The target is a reverse transcriptase from Oedothorax gibbosus, and the stretch shown may be only one domain of it. The binder is a minibinder of 88 residues.

Target sequence: MKRHNGWENYLKSGCEQRGNTVHAEPLFDGPNGALKPDLVVYGRDQIAVIDVQVVNDQFPLKVGHGNKVSKYSVLKDKLKGLRTREPVFTSLTMNWRGAVCGASAEELLGLGLISRRDLKVLSVRCLEFGIEGWRVHRKMTSFSGRVMYDPG

Starting binder sequence: HRRRRRRRRDDSEDEEDDELFLKALENIFEDLIKEAGDNPKLKKEAAKLVNDQFKAIIEQFENFPGPDDDFPEDLKELKKSLMKRIEQ

Predicted complex (target, then binder):
Amino acid sequence: MKRHNGWENYLKSGCEQRGNTVHAEPLFDGPNGALKPDLVVYGRDQIAVIDVQVVNDQFPLKVGHGNKVSKYSVLKDKLKGLRTREPVFTSLTMNWRGAVCGASAEELLGLGLISRRDLKVLSVRCLEFGIEGWRVHRKMTSFSGRVMYDPG
Amino acid sequence: HRRRRRRRRDDSEDEEDDELFLKALENIFEDLIKEAGDNPKLKKEAAKLVNDQFKAIIEQFENFPGPDDDFPEDLKELKKSLMKRIEQ
């Protein structure tokens, strides 16, 4: 998804600027086939596995966050022992209203991987894409109709 | 311009960033309001979008405040201003 790659790259760059080594879309062998988290962040003391997603505005952010955490938590044993602290599994889960999931924000802020400024940037960018997509769709289709539009 | 409050030494950059973010939000919704014009259905849609989007963002930054953070209050003021423009 094009916008997914933009959010992933934003987070990757921010993590690198904070002194972490970051692997994008590394491939792991999982119990039900290959697993490819969006980012694996190698900090000084801890590894963070992070998936990035923007969900529909009607979808519960907390559920989306939980699904990503559950999906990759099976990698715990593969990453165990590489740093002094246990690996953490989290997500950057957002919607098109510009909100970040509360658990996502708390975890990423607590890990020092994003700042409040990053939350503002992410919120505005998500909102811009959501509103701009809706505005363009309305101009290009019948006044009363909704046509399928994939913002990314 | 925002009035200064007691903050850490690097807070002036945060205030400048806040102004940029508020302006970006204002510009987005000003375009939406302009497109709605006098059409009652479109004005109603614009009002719903402003209400829903600002509610989500205000709540987010109320849950993750910075020191002496005025950003949630600035968002509330911008929301009020945009709602007034829609109703005109």

Every structure and every binding effect described here is a computed prediction, not a laboratory measurement.

The site on the target is mostly helical. One face offers greasy side chains, among them L109, L119, V124, L127, I131 and W134. Around them sits a good deal of positive charge: R97, R116, R117, K120, R135 and R138. A loop from W96 to C101 runs along one edge and exposes some backbone. The starting binder meets this surface mainly with its first two helices, plus a few residues from the loop after helix 2 and from helix 3. This starting binder is the first parent, meaning the best design so far, against which each edit is compared.

## Step 1: N39D

The edit is N39D, in the loop between helices 1 and 2. There is no predicted change, so the parent stays as it is. N39 has no steady contact with the target, and neither does D39. The edit adds a negative charge, but probably too far from the target's surface to matter.

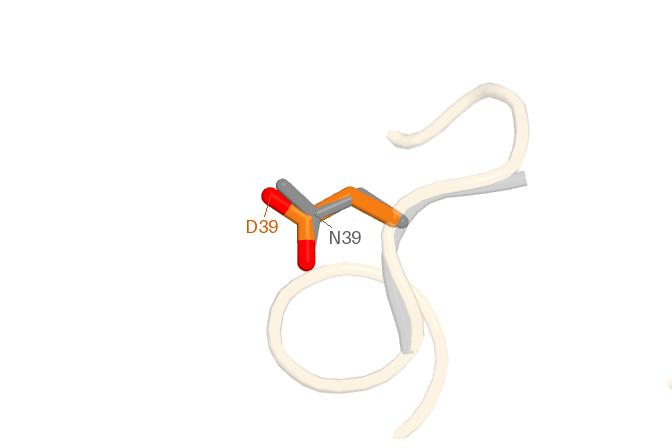
Close-up of N39D in the binder, old side chain gray and new one orange, with no target residue (these would be blue) near enough to be drawn. In every panel, a dashed line is a polar contact in that particular model; the text follows the consensus of the predictions, so the two can differ.

## Step 2: D17N/F21S/Q53Y

Three edits come together: D17N and F21S on helix 1, and Q53Y on helix 2. The result is a predicted loss, and the parent is kept. N17 still hydrogen-bonds to target R117 but gives up the salt bridge. F21 rests against target R117, K120, V121 and V124, whereas the small S21 only grazes K120 and V124. Y53 reaches target G98, S123 and L127. The lost charge and the lost aromatic bulk may both contribute, but this trial can't separate them.

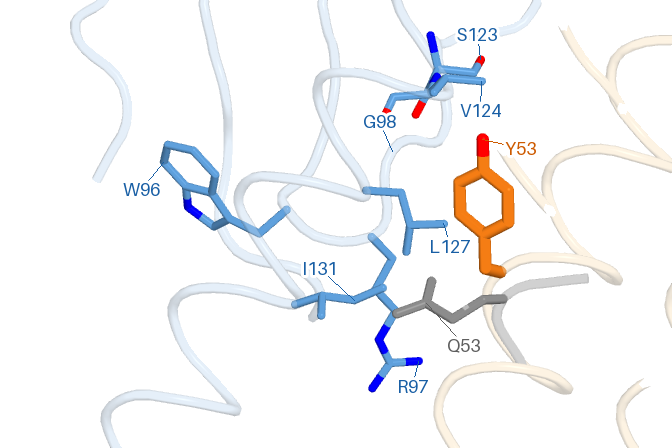
Close-up of Q53Y in the binder, with target residues W96, R97, G98, S123, V124, L127 and I131.

## Step 3: Q53Y

Here Q53Y is made alone, in the middle of helix 2. It brings a predicted gain and becomes the new parent. Q53 lies against target R97 and L127; Y53 lies against G98, S123 and L127 and hydrogen-bonds to S123. A plausible reason is that tyrosine offers both an aromatic ring for L127 and a hydroxyl for polar S123. Since this edit helps by itself, the loss in the previous step probably comes from D17N, F21S or both. In the new parent, D14 and D18 on helix 1 also form salt bridges with target R116 and K120.

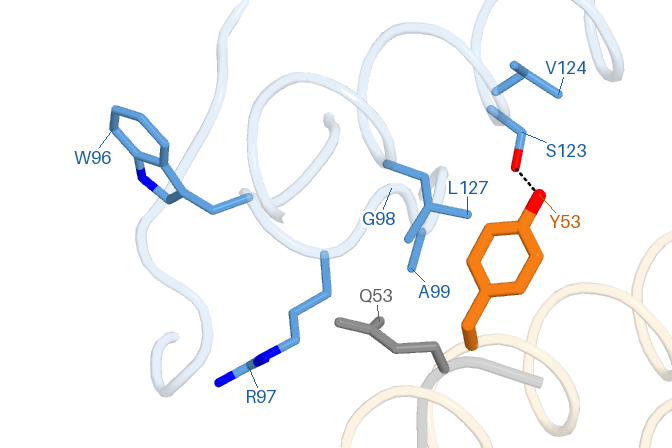
Close-up of Q53Y in the binder, with target residues W96, R97, G98, A99, S123, V124 and L127.

## Step 4: D18R

D18R reverses a charge on helix 1. It gives a predicted loss, so the parent is unchanged. D18 forms salt bridges with target R116 and K120; R18 does little more than brush K120. The likely reason is simple: a positive side chain now faces a positive patch.

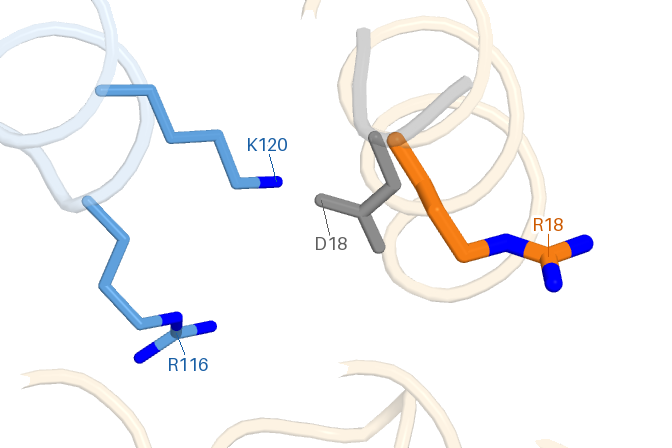
Close-up of D18R in the binder, with target residues R116 and K120.

## Step 5: D18Y/F21Q/L25M

All three edits, D18Y, F21Q and L25M, fall on helix 1. Together they cause a large predicted loss, and the parent stays. Y18 has no charge to pair with target R116 and K120. Q21 still touches K120, V121 and V124, and M25 sits more firmly against V124 than L25 does, so contact is not simply lost. Swapping D18's charge and F21's ring for other chemistry may be what costs, though the edits are not tested apart here.

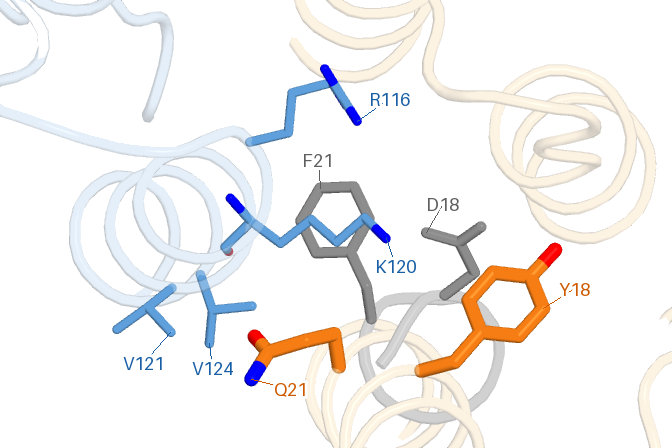
Close-up of F21Q and D18Y in the binder, with target residues R116, K120, V121 and V124.

## Step 6: D18N/I57L

This step pairs D18N on helix 1 with I57L on helix 2. It ends in a predicted loss, and the parent carries on. N18 keeps a hydrogen bond to target K120 but no longer has salt bridges with R116 and K120. At 57, isoleucine and leucine alike make only slight contact with target S123. The missing negative charge at 18 is the likelier cause, in line with D18R.

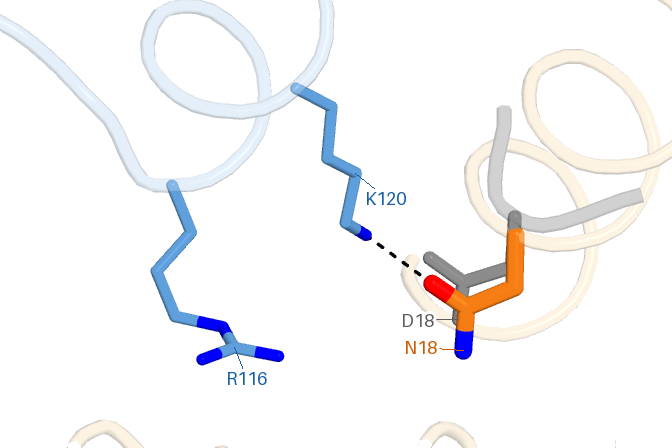
Close-up of D18N in the binder, with target residues R116 and K120.

## Step 7: I28F/P65E

I28F lies on helix 1, and P65E in the loop after helix 2. The pair gives a large predicted loss, leaving the parent in place. I28 sits against target L127 and E128, and P65 lightly touches R116. With both edits in, the prediction settles on no reliable placement, so there are no new contacts to interpret. The bulkier ring at 28 may not fit, but either edit could be responsible.

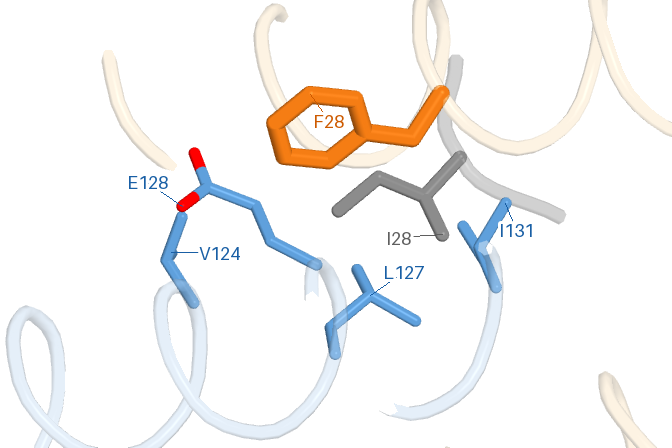
Close-up of I28F in the binder, with target residues V124, L127, E128 and I131.

## Step 8: F64W

F64W swaps one aromatic residue for a larger one, in the loop after helix 2. The predicted binding is essentially level, and the parent is retained. F64 rests against target A105, E106 and L109; W64 keeps only L109 of these. The hydrogen bond from the binder's backbone at 64 to R116 survives. D14 loses its salt bridges, while K48 gains contact with target R97. Keeping an aromatic group on L109 may be enough here.

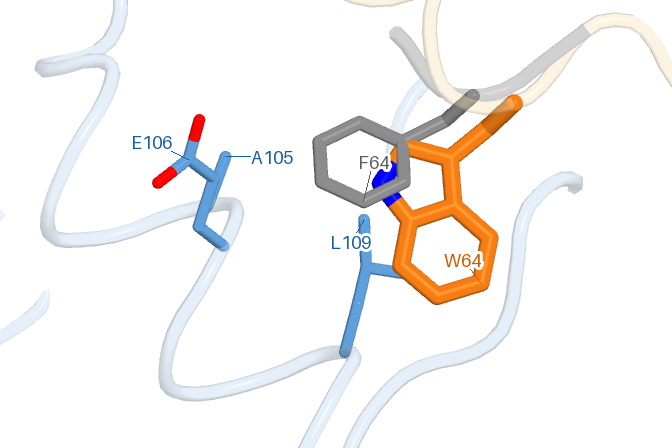
Close-up of F64W in the binder, with target residues A105, E106 and L109.

## Step 9: F21N

F21N is a single edit on helix 1. The outcome is a large predicted loss, so the parent stands. F21 covers target K120 and V124, but N21 has no steady contact, and the whole binder shifts on the target. The salt bridges of D14 disappear as well. Asparagine is small and polar, and probably cannot replace the greasy ring that helps hold helix 1 in place.

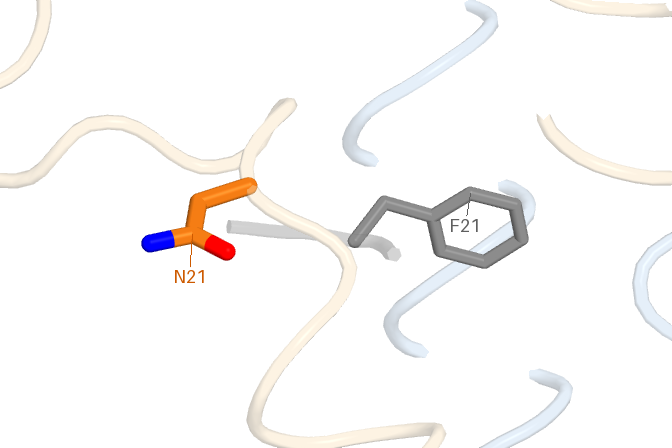
Close-up of F21N with the old binder laid onto the new pose, and no target residue near enough to be drawn.

## Step 10: I28V/K41Y

I28V trims a side chain on helix 1, and K41Y changes one near the start of helix 2. Together they produce a large predicted loss, and the parent is kept. V28 touches the same target residues as I28, L127 and E128, and position 41 has no steady contact before or after. D14 loses its salt bridges with R116 and K120, but that also happens with F64W, which costs nothing. The contacts do not explain this result.

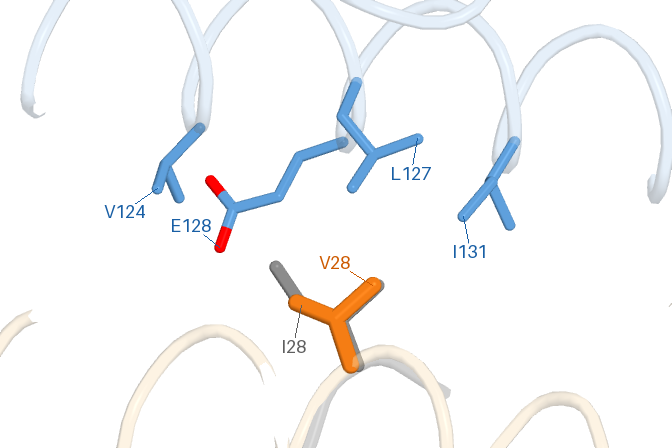
Close-up of I28V in the binder, with target residues V124, L127, E128 and I131.

## Step 11: E35K/A56H

E35K is on helix 1 and A56H on helix 2. The two bring a predicted gain and form the new parent. E35 has a salt bridge with target R135, while K35 places a like charge near it, which should not help by itself. A56 just reaches target A99; H56 sits against A99 and hydrogen-bonds to the backbone of V100. The contacts at 56 fit the gain better, but neither edit is tested alone.

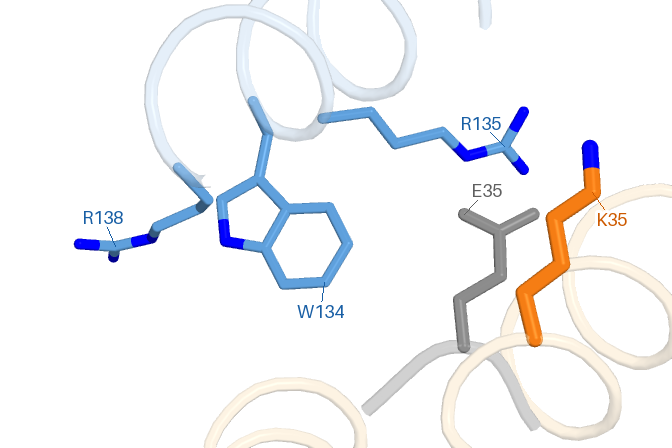
Close-up of E35K in the binder, with target residues W134, R135 and R138.

## Step 12: E45W

E45W is on helix 2. It leaves the predicted binding about where it was, and the parent does not change. E45 has a salt bridge with target R138; W45 gives that up and lies against W134. One favorable contact seems to replace another, charge pairing for aromatic contact.

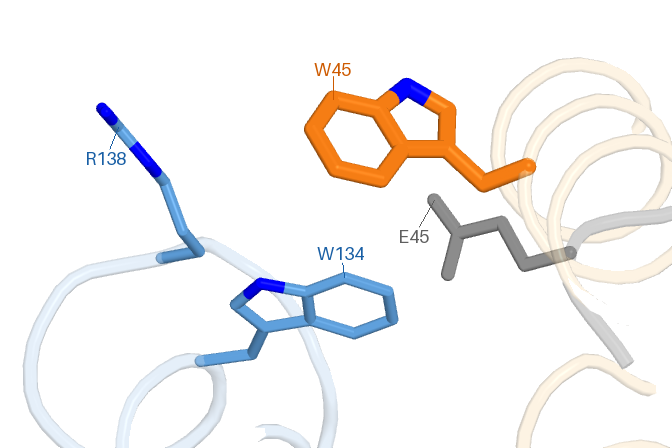
Close-up of E45W in the binder, with target residues W134 and R138.

## Step 13: K48D/L49F/Q60I

Three edits on helix 2 arrive together: K48D, L49F and Q60I. They give a predicted gain, and the combination becomes the parent. D48 forms a salt bridge with target R97, where K48 has no steady contact. L49 touches only R97, while F49 also reaches L127, G130, I131 and W134. Q60's hydrogen bond to the backbone of V100 gives way to I60's contacts with V100, G102, A105 and L119. Opposite charge and greater greasy contact both suit this surface, but the credit cannot be divided.

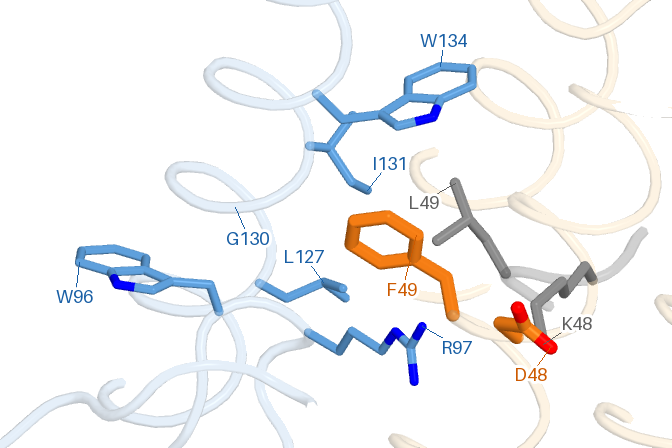
Close-up of L49F and K48D in the binder, with target residues W96, R97, L127, G130, I131 and W134.

## Step 14: D31T/F49Q

D31T is on helix 1 and F49Q on helix 2. The pair shows a large predicted loss, and the parent holds. Position 31 has no steady contact either way. Q49 keeps target R97 but leaves L127, G130, I131 and W134, and binder residues L32 and K35 also lose W134. A polar side chain probably suits this greasy pocket poorly, although D31T is not ruled out.

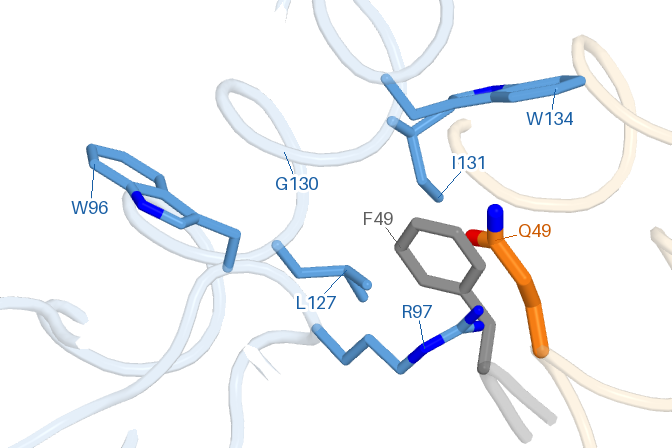
Close-up of F49Q in the binder, with target residues W96, R97, L127, G130, I131 and W134.

## Step 15: F49L/F71L

F49L on helix 2 comes with F71L on helix 3. The result is a large predicted loss, and the parent remains. No dependable placement emerges, so the new contacts cannot be read. Both edits remove an aromatic ring: F49 has broad contact with the target, while F71 only skims R116. Leucine at 49 is present in earlier parents, so it is not unworkable in every setting.

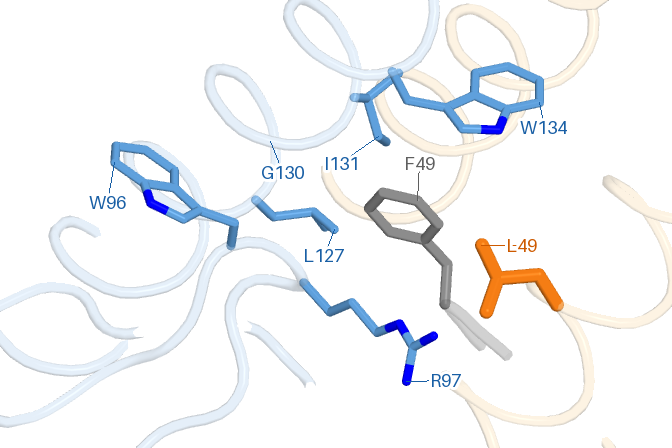
Close-up of F49L, the variant laid onto the earlier design's pose, with target residues W96, R97, L127, G130, I131 and W134.

## Step 16: D17A/E45P/F61L

D17A is on helix 1, with E45P and F61L on helix 2. This trio gives a large predicted loss, so the parent is again unchanged. A17 loses the salt bridge with target R117, P45 loses its contacts with W134 and R138, and L61 keeps R116 and K120 but not L119. The binder also shifts on the target. Proline tends to disrupt helices, which may matter most, but the three effects are not separated.

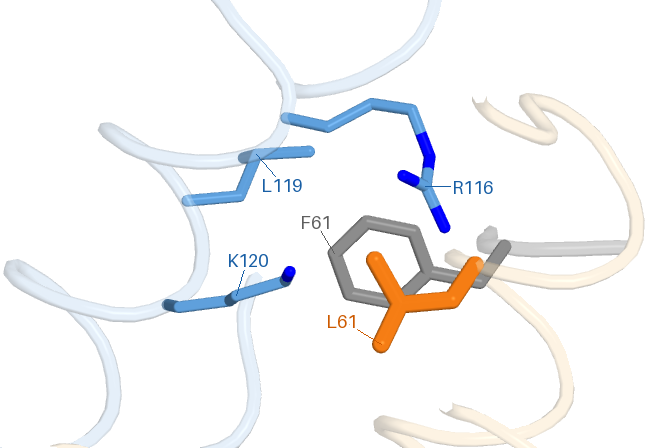
Close-up of F61L in the binder, with target residues R116, L119 and K120.

The best design overall is therefore the parent set by K48D/L49F/Q60I, which also carries Q53Y and E35K/A56H. Its predicted gain over the starting binder is large.

Final binder sequence: HRRRRRRRRDDSEDEEDDELFLKALENIFEDLIKKAGDNPKLKKEAADFVNDYFKHIIEIFENFPGPDDDFPEDLKELKKSLMKRIEQ

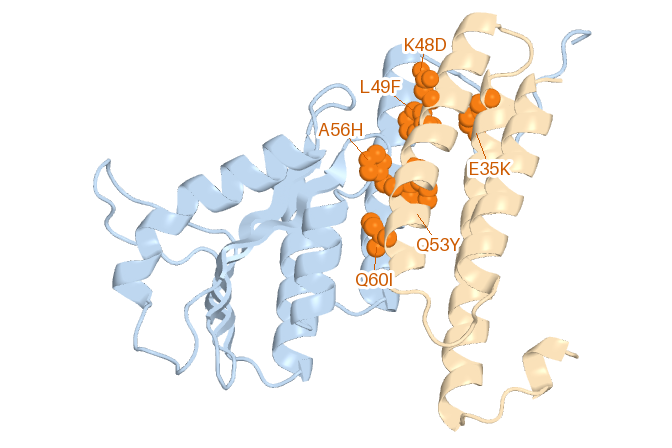
The whole final complex, with the target pale blue, the binder pale orange and the side chains that differ from the start shown as orange spheres.

## What this target wants from a binder

The predictions favor a binder that matches two features of the site: its greasy helical face and the positive charge around it.

On helix 1, position 18 favors a negative side chain facing target R116 and K120. Arginine there loses by itself, and tyrosine and asparagine lose in combinations. Position 17 probably also benefits from its negative charge near R117, though its edits are never tested alone. Position 21 favors phenylalanine: asparagine alone is costly, and serine and glutamine appear only in losing combinations. Isoleucine at 28 is best left alone, for reasons the contacts do not show.

On helix 2, tyrosine at 53 has the clearest support, because it gains by itself beside S123 and L127. Phenylalanine at 49, aspartate at 48 facing R97, and isoleucine at 60 are favored as a set. Histidine at 56 looks useful near A99 and V100, but it comes with E35K. Some positions are forgiving: 45 accepts glutamate or tryptophan, 64 accepts phenylalanine or tryptophan, and 39 seems not to matter.

The predictions advise against placing positive charge opposite R116 and K120, or small or polar side chains where F21 and F49 meet the greasy face. Proline within helix 2 is also a risk, though it is tested only alongside other edits.